Seventeen Residue-Level Questions for a Minibinder Against a DUF1045 Domain-Containing Protein(Please discard the title line above, because it gives away the number of trials. The document starts below.)

Changing a Minibinder, Residue by Residue, Against a DUF1045 Domain-Containing Protein

The target was a DUF1045 domain-containing protein from Rhodobacterales, and its sequence was: MTPRKYGFHGTLKPPFRLKEGKTFDALETATSDLATSLAPACCDGLESTRLGRFLGLTPSGDLGPLQRVATACVRELDGFRAPAFEAELARRRKAGLRSRQDELLVQWGYPYVMEEFRFHLTLSGRLSEDALPQWSETLRRHLPDLPTPFEMDQIALCGERGDGRFELIHRYTLAG

The binder was a 63-residue minibinder, and its starting sequence was: SRRRERRERFKKEGVRLAIEVVWKDDEDDDDIQFPYFDPNDDDEEEDEDAEEYILPALLLLNQ

Co-folded model of the target and the binder:
Amino acid sequence: MTPRKYGFHGTLKPPFRLKEGKTFDALETATSDLATSLAPACCDGLESTRLGRFLGLTPSGDLGPLQRVATACVRELDGFRAPAFEAELARRRKAGLRSRQDELLVQWGYPYVMEEFRFHLTLSGRLSEDALPQWSETLRRHLPDLPTPFEMDQIALCGERGDGRFELIHRYTLAG
Amino acid sequence: SRRRERRERFKKEGVRLAIEVVWKDDEDDDDIQFPYFDPNDDDEEEDEDAEEYILPALLLLNQ
């Protein structure tokens, strides 16, 4: 384990490149304005979950508030998003999208948004089948009591580094 | 400041940006980094660093 400043994440608006003619400063202003218009979102709590070959935390209870925050982030900031590259569209379609997911991919650049959105906090990368049972058990044994309720009261603008990791740029309080 | 320097790095064209919920280990937001993993993107090979962040995440959750 490397001692450094570390976090883990749950995506609300998936990675995008700025549209031609848009600036980072304008995005910051729009994100700040958006956050002041959104109420914090609460749900009953979080549960550890196997997400295919990933380990994560998923919310429980009424998920409408969380979904509304994510929907607003995608919809209200879409004007800043450059169109997806053709290769990216092809890669995502290879996964076998349902018709609605393909429509969302075309419209918003990502298929699992709006009503297809499922919030999760991601705790691992894609594990091998051999490693998954061991890490699932480790998580089960060491997971503390998780927040009850779980409150999303901030959103963060993050940017991709040259090494592929994302870095937190600025955190905005939901003040709606 | 460090915040202003970080912002300059992300003004370059072609850099990817995202809106996230970030769970972190201290009050200072500077230099917080995380790998981007997308469980919905299940068509990729194993991630070389898939296990690297599990124990650090458990430590954060146990604070």
């Amino acid at each position: 384990m490397t001692p450094r400043k570390y976090g883990f994440h749950g995506t609300l608006k998936p990675p995008f490149r700025l549209k031609e003619g848009k600036t980072f400063d304008a995005l910051e202003t729009a994100t700040s304005d958006l956050a002041t218009s959104l109420a914090p979102a609460c749900c009953d709590g979080l549960e550890s979950t196997r997400l295919g070959r990933f380990l994560g935390l998923t919310p429980s209870g009424d998920l409408g508030p969380l979904q509304r925050v994510a929907t607003a982030c995608v919809r209200e900031l879409d004007g800043f998003r450059a169109p997806a590259f053709e290769a990216e569209l092809a890669r995502r379609r290879k996964a076998g999208l349902r018709s609605r997911q393909d429509e969302l991919l075309v419209q918003w650049g990502y298929p699992y948004v709006m009503e297809e959105f499922r919030f999760h906090l991601t705790l691992s990368g894609r594990l091998s089948e051999d490693a998954l049972p061991q890490w699932s058990e480790t998580l089960r044994r060491h997971l503390p009591d998780l927040p009850t309720p779980f409150e999303m009261d901030q959103i963060a603008l993050c940017g991709e580094r040259g090494d592929g990791r994302f870095e937190l740029i600025h955190r905005y309080t939901l003040a709606g | 400041s460090r915040r202003r320097e970080r912002r300059e790095r992300f003004k370059k064209e072609g850099v990817r940006l995202a809106i996230e919920v970030v769970w972190k280990d201290d009050e200072d937001d500077d230099d917080i980094q995380f790998p981007y993993f997308d469980p919905n993107d299940d068509d990729e090979e194993e991630d070389e660093d898939a296990e690297e962040y599990i124990l650090p995440a458990l430590l954060l959750l146990n604070q």

Every structure and every binding outcome described here was computed from models, not measured, so each should be heard as a prediction.

The first candidate carried one mutation, Pro56Arg, in the binder's second helix. In the template, Pro56 rested against the target's Tyr6. In the Pro56Arg variant, the predicted interaction with the target was preserved, and the template stayed as it was. Arg56 still lay against Tyr6, and its added charge found no acidic partner, which may be why nothing was gained.

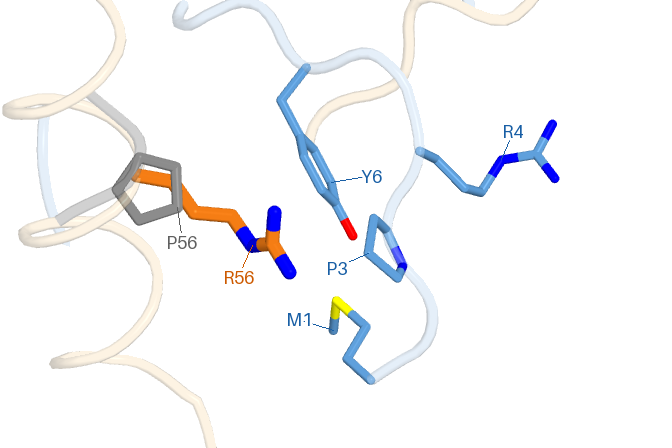
Pro56Arg, with the old side chain in gray, the new one in orange, and the target's Tyr6, Arg4, Pro3 and Met1 in blue. Dashes in these pictures mark polar contacts in a single prediction; the text counts only contacts that most of the models share.

The next candidate paired Arg16Tyr with Asp41Asn, both in binder loops. Arg16 had packed against the target's Pro15, Phe16 and Phe166 and formed a salt bridge with Glu160, while Asp41 had formed one with Arg91. The predicted verdict on the pair was unchanged binding, so the template was kept. Both salt bridges were gone, but Tyr16 still covered Pro15 and Phe16 and gained a hydrogen bond to Glu88. Those contacts probably made up for some of the lost charge pairing.

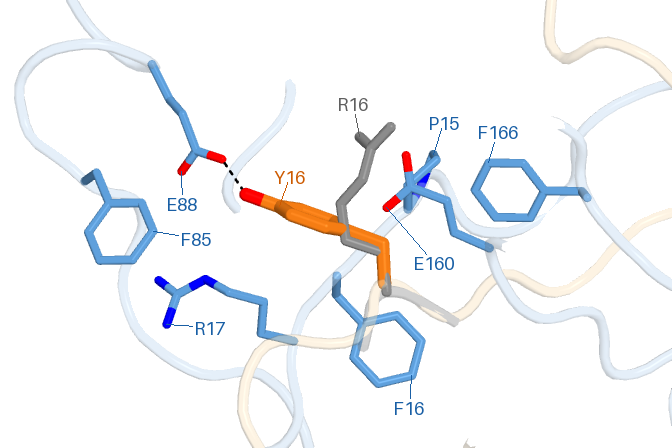
Arg16Tyr beside the target's Pro15, Phe16, Arg17, Phe85, Glu88, Glu160 and Phe166.

Then came Glu20Met with Ile32Val, on the binder's two strands. Glu20 had hydrogen-bonded to the target's His9 and Thr11, and Ile32 had packed on Lys5 and Leu168. Binding to the target was predicted to be enhanced by the pair, which became the new template. Met20 gave up the side-chain hydrogen bonds but lay against His9, Cys158 and Phe166. Val32 kept the contacts of Ile32. A nonpolar side chain probably suits Cys158 and Phe166 better than a charged one, though the two mutations were not separated.

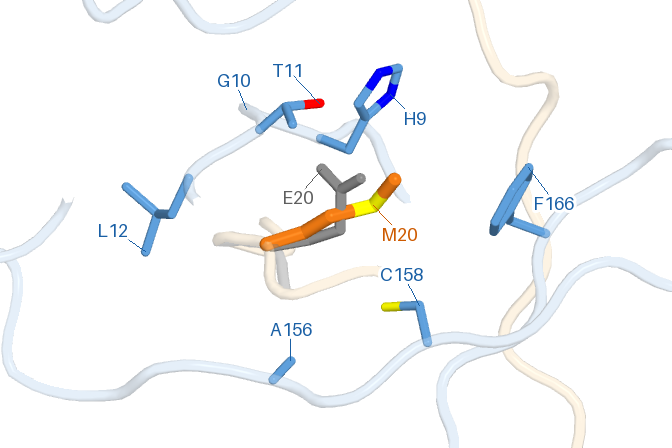
Glu20Met beside the target's His9, Gly10, Thr11, Leu12, Ala156, Cys158 and Phe166.

The following candidate joined Val21Ser, on the first strand, with Asp38Ser, in the long loop. Val21 had packed on the target's Leu12, Phe119 and Met152, and Asp38 had hydrogen-bonded to Tyr110. Set against the template, this variant was found to be inferior in predicted binding, and the template stood. Ser21 lost its contact with Leu12, and Ser38 only grazed Phe54 and Tyr110. A small polar residue probably fills the greasy site at 21 poorly, but the share of each mutation is unknown.

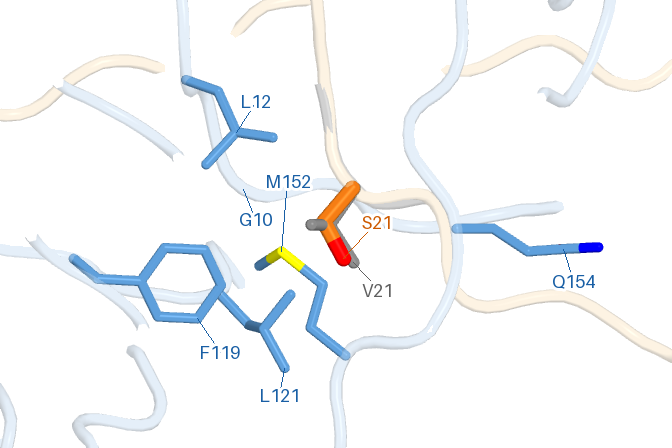
Val21Ser beside the target's Gly10, Leu12, Phe119, Leu121, Met152 and Gln154.

Arg16Met and Ala18Leu came next, close together where the first strand begins. Arg16 held its salt bridge to the target's Glu160, and Ala18 sat against Pro15. The expected effect on affinity was strongly detrimental, and the template was unchanged. Met16 touched Phe166 and Arg17 as well, and Leu18 reached Cys158 and Phe166, so contacts were added while the charge pairing was lost. Leu18 may simply have been too bulky for the spot, but the pair cannot be untangled.

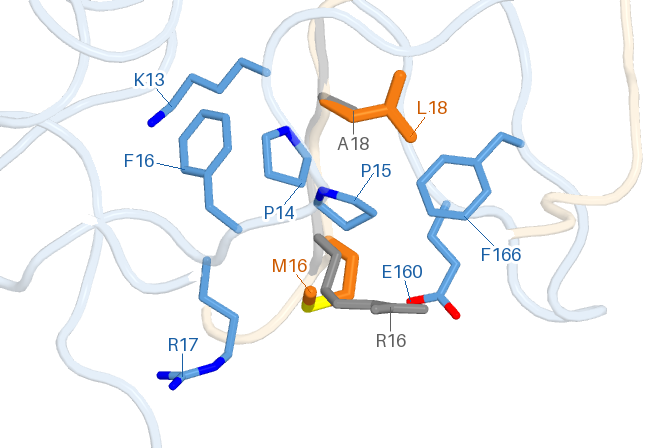
Arg16Met and Ala18Leu beside the target's Lys13, Pro14, Pro15, Phe16, Arg17, Glu160 and Phe166.

Another candidate combined Lys24Asn and Tyr36Trp, both in loops. Lys24 had packed on the target's Leu168 with its charge uncomfortably near that of Arg171, and Tyr36 had packed on His9, Pro15 and Phe166. With both mutations in place, the predicted interaction with the target was preserved, and the template remained. Asn24 hydrogen-bonded to Arg171, and Trp36 kept all three neighbors and added a hydrogen bond to Thr11. One large aromatic ring probably did the work of another at 36.

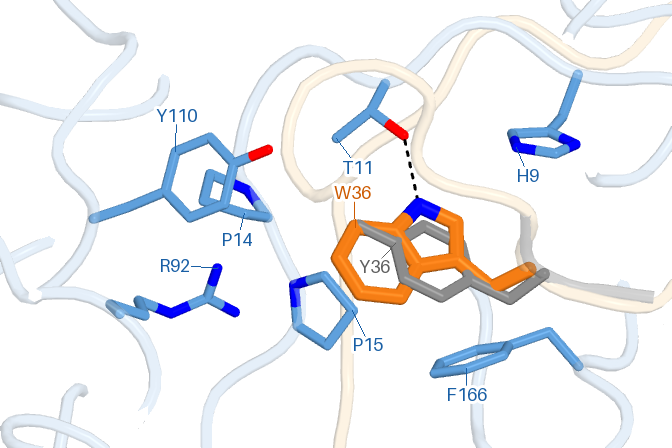
Tyr36Trp beside the target's His9, Thr11, Pro14, Pro15, Arg92, Tyr110 and Phe166.

Trp23Tyr, on the first strand, was then joined with Ile54Leu, on the second helix. Trp23 had packed on the target's Phe8, Leu46, Leu121 and Pro147, and Ile54 on Ser124 and Trp135. The predicted verdict was reduced binding, and the template was retained. Tyr23 lost Leu46 and Pro147 and picked up Phe150, while Leu54 gained Leu55 and Leu123. The smaller ring at 23 may have covered less of the surface, although Ile54Leu could also have contributed.

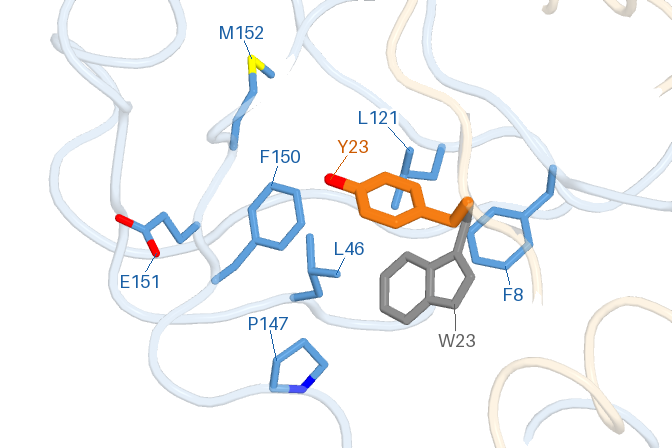
Trp23Tyr beside the target's Phe8, Leu46, Leu121, Pro147, Phe150, Glu151 and Met152.

Val22Ala was examined alone. Val22, on the first strand, had only light contact with the target, near Phe8, His9, Ala156, Cys158 and Leu168. Binding to the target was predicted to be diminished by the mutation, so the template stood. Ala22 gained a backbone hydrogen bond to Arg171, yet that did not rescue the candidate. Less nonpolar bulk is a possible reason, but the contacts do not really explain the result.

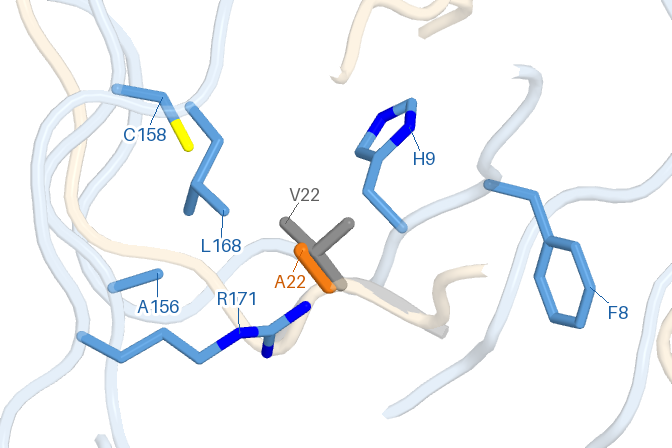
Val22Ala beside the target's Phe8, His9, Ala156, Cys158, Leu168 and Arg171.

The next mutation, Arg3Tyr, was also alone, near the start of the first helix. In the template, Arg3 held no steady contact with the target. Set against the template, the Arg3Tyr variant was found to be superior in predicted binding, and it became the new template. Tyr3 hydrogen-bonded to the target's Glu28 and packed on Ile169 and His170. An aromatic residue with a polar group probably suited this mixed patch.

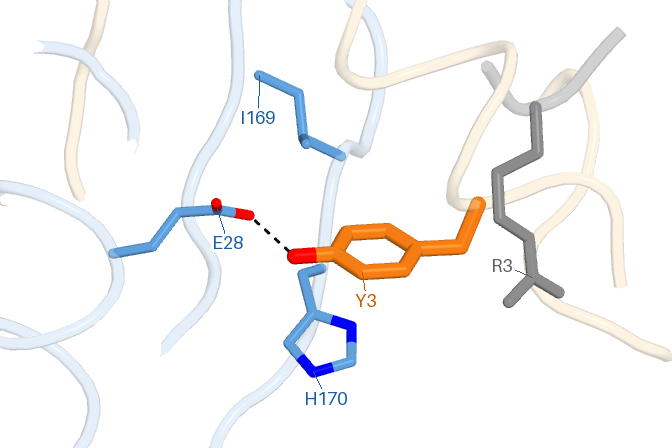
Arg3Tyr beside the target's Glu28, Ile169 and His170.

Tyr3Phe then appeared with Leu60Lys, in the second helix. Tyr3 had the contacts just described, and Leu60 packed on the target's Gly7 and Phe8. The expected effect on affinity was detrimental, and the template was kept. Phe3 held no steady contact. Lys60 left Phe8 but packed on Tyr6 and hydrogen-bonded to its backbone. Phe3 lacks the hydroxyl of tyrosine, which may have mattered, but a charge replacing a nonpolar residue at 60 may have cost something too.

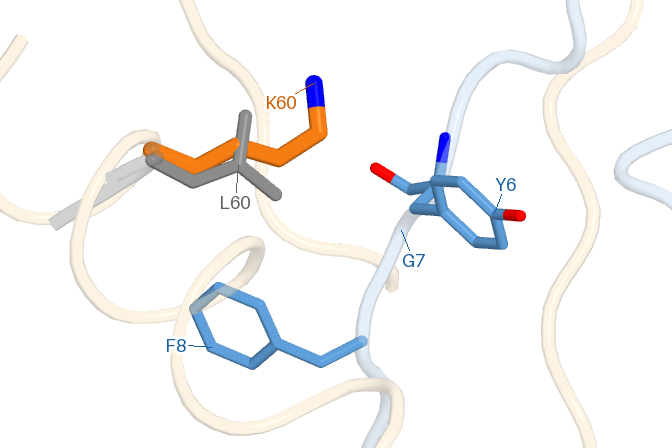
Leu60Lys beside the target's Tyr6, Gly7 and Phe8.

Position 3 changed again in Tyr3Lys, paired with Leu58Ile. Leu58, on the second helix, had packed on the target's Leu139, His142 and Leu143. With this pair, the predicted interaction with the target was weakened, and the template stayed. Lys3 made no steady contact, and Ile58 lost Leu143. Losing the aromatic ring at 3 is a likely part of the cause, but not a proven one.

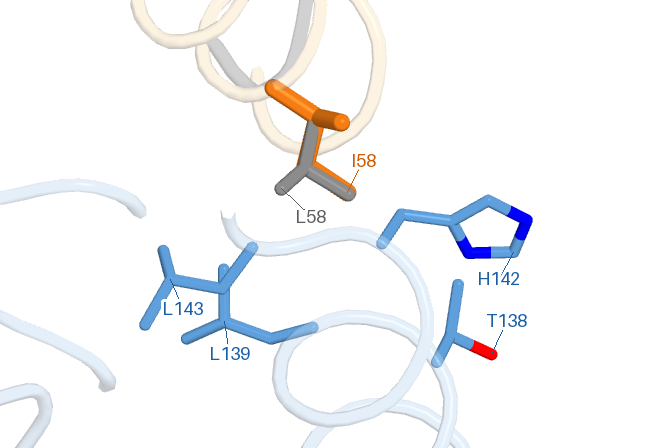
Leu58Ile beside the target's Thr138, Leu139, His142 and Leu143.

Tyr3Phe returned, this time with Ile54Val. Ile54 had packed on the target's Ser124 and Trp135. The predicted verdict was reduced binding, and the template did not change. Phe3 only brushed Glu28, while Val54 kept both of its neighbors. That points toward position 3, though Val54 is also a smaller side chain.

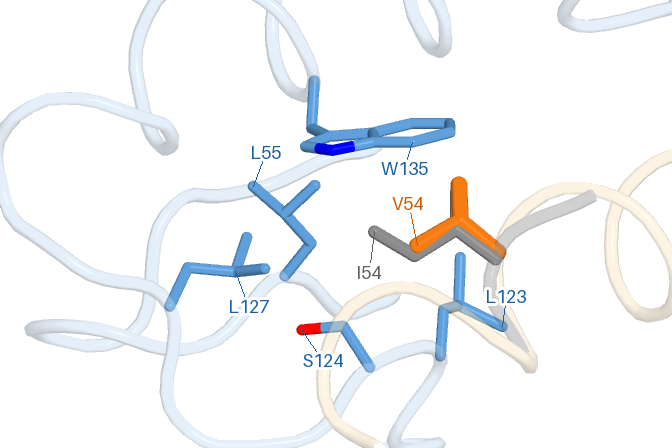
Ile54Val beside the target's Leu55, Leu123, Ser124, Leu127 and Trp135.

Ala50Met was a single mutation at the start of the second helix. Ala50 had packed on the target's Gly125, Arg126 and Leu127, with a backbone-to-backbone hydrogen bond to Gly125. Binding to the target was predicted to be diminished by it, and the template held. Met50 kept Arg126 and Leu127 but lost both contacts with Gly125. Its longer side chain was probably too large for close packing there.

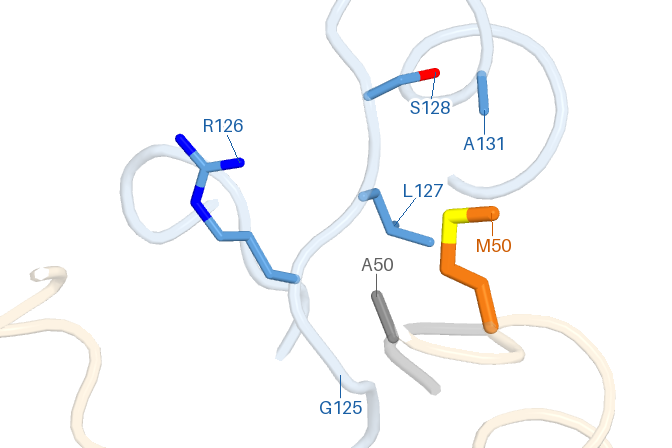
Ala50Met beside the target's Gly125, Arg126, Leu127, Ser128 and Ala131.

Asp42Lys, in the acidic loop, came with Leu61Ala, near the end of the second helix. Asp42 had formed a salt bridge with the target's Arg126, and Leu61 had packed on Phe8, Leu57 and Pro144. Set against the template, the candidate was found to be inferior in predicted binding, and the template remained. Lys42 barely met Arg126, and Ala61 kept only Pro144. Like charges at 42 and lost nonpolar bulk at 61 could each have contributed.

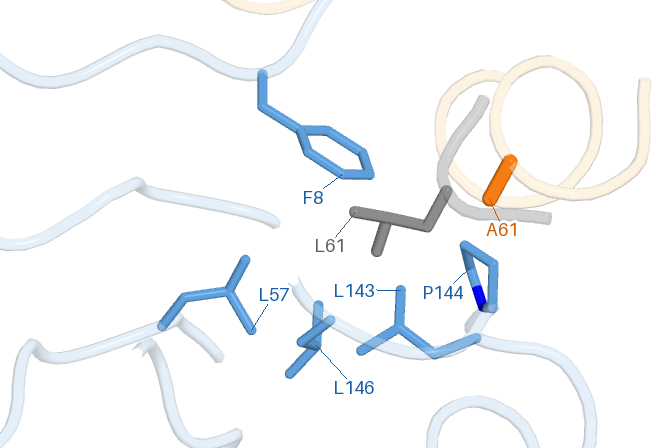
Leu61Ala beside the target's Phe8, Leu57, Leu143, Pro144 and Leu146.

Position 50 came up again, alone, as Ala50Gln, replacing the same small residue beside Gly125. The expected effect on affinity was strongly detrimental, and the template was kept. Gln50 still touched Gly125, and its side chain hydrogen-bonded to the backbone of Arg126. An extra hydrogen bond did not help, so size again seems the likelier problem.

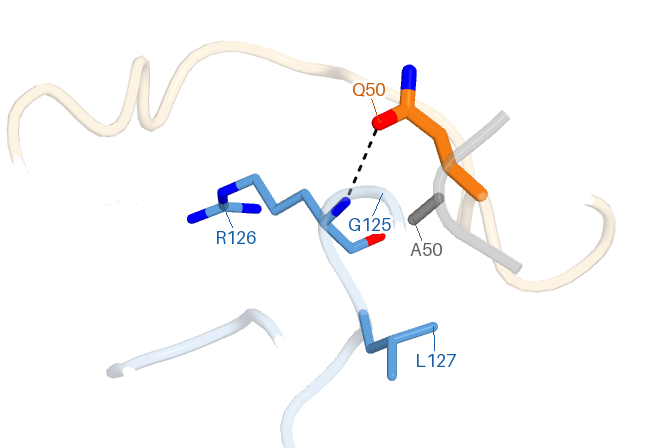
Ala50Gln beside the target's Gly125, Arg126 and Leu127.

Leu17Tyr was a lone mutation on the first strand, where Leu17 had packed on the target's Phe16, Leu18 and Phe24. In the Leu17Tyr variant, the predicted interaction with the target was preserved, and the template stayed. Tyr17 kept those neighbors and added Leu27, Leu157 and Ile169. The contacts do not explain why this wider reach brought no predicted gain.

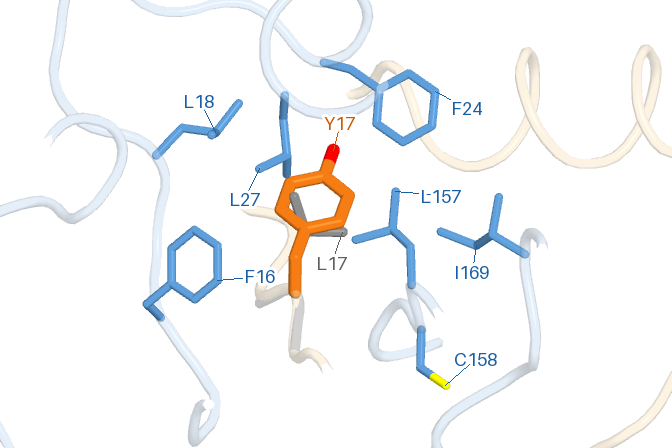
Leu17Tyr beside the target's Phe16, Leu18, Phe24, Leu27, Leu157, Cys158 and Ile169.

The last candidate paired Val32Ile with Leu58Phe. Val32 had packed on the target's Lys5 and Leu168, and Leu58 on Leu139, His142 and Leu143. The predicted verdict was greatly reduced binding, and the template was final. Ile32 lost Lys5, and Phe58 lost Leu139. The bulkier ring at 58 may have fitted badly, but the blame cannot be assigned.

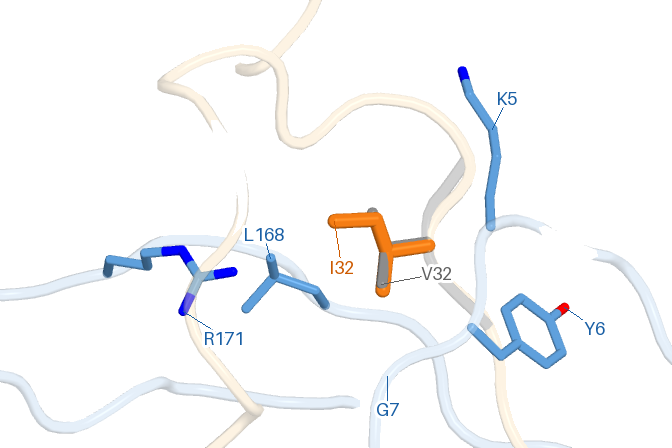
Val32Ile beside the target's Lys5, Tyr6, Gly7, Leu168 and Arg171.

The overall best design was therefore the template carrying Arg3Tyr, Glu20Met and Ile32Val, predicted to bind far better than the starting design: SRYRERRERFKKEGVRLAIMVVWKDDEDDDDVQFPYFDPNDDDEEEDEDAEEYILPALLLLNQ

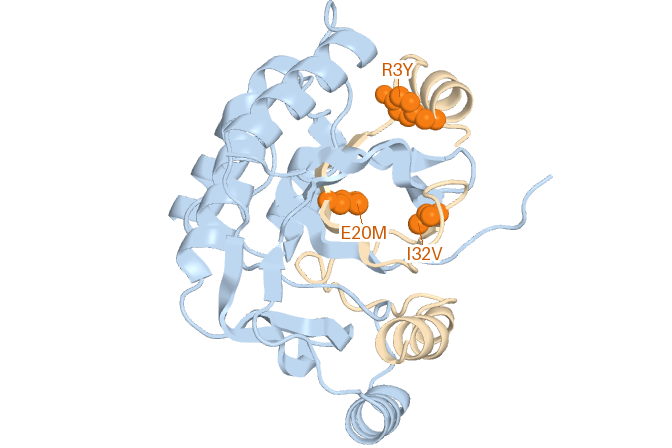
The whole final complex, with the target in pale blue, the binder in pale orange, and the side chains that differ from the start as orange spheres.

What, then, did this target seem to want? The predictions favored a nonpolar first strand lying along the target's own strands. Valine was preferred to alanine at 22, and methionine at 20 came with a gain, though alongside Ile32Val. Trp23 and Val21 were each kept when paired changes there fared worse. At position 3, tyrosine was favored over arginine in a clean comparison, and phenylalanine and lysine did worse in company with other mutations. Position 50 called for something small: both larger residues tried there, each alone, were predicted to weaken binding.

On the second helix, the predictions favored keeping the nonpolar residues at 54, 58, 60 and 61, though every change there was tested alongside another. The acidic loop faces the target's Arg91, Arg92 and Arg126, so negative charge makes sense there, and a lysine at 42 is best avoided. Some positions looked forgiving: 56 accepted arginine, 17 accepted tyrosine, and 36 accepted tryptophan in a pair. Position 16 remains open, since tyrosine was tolerated in one pair and methionine sat in a much weaker one. The broadest caution is that added contacts, or even an added hydrogen bond, did not reliably bring a predicted gain.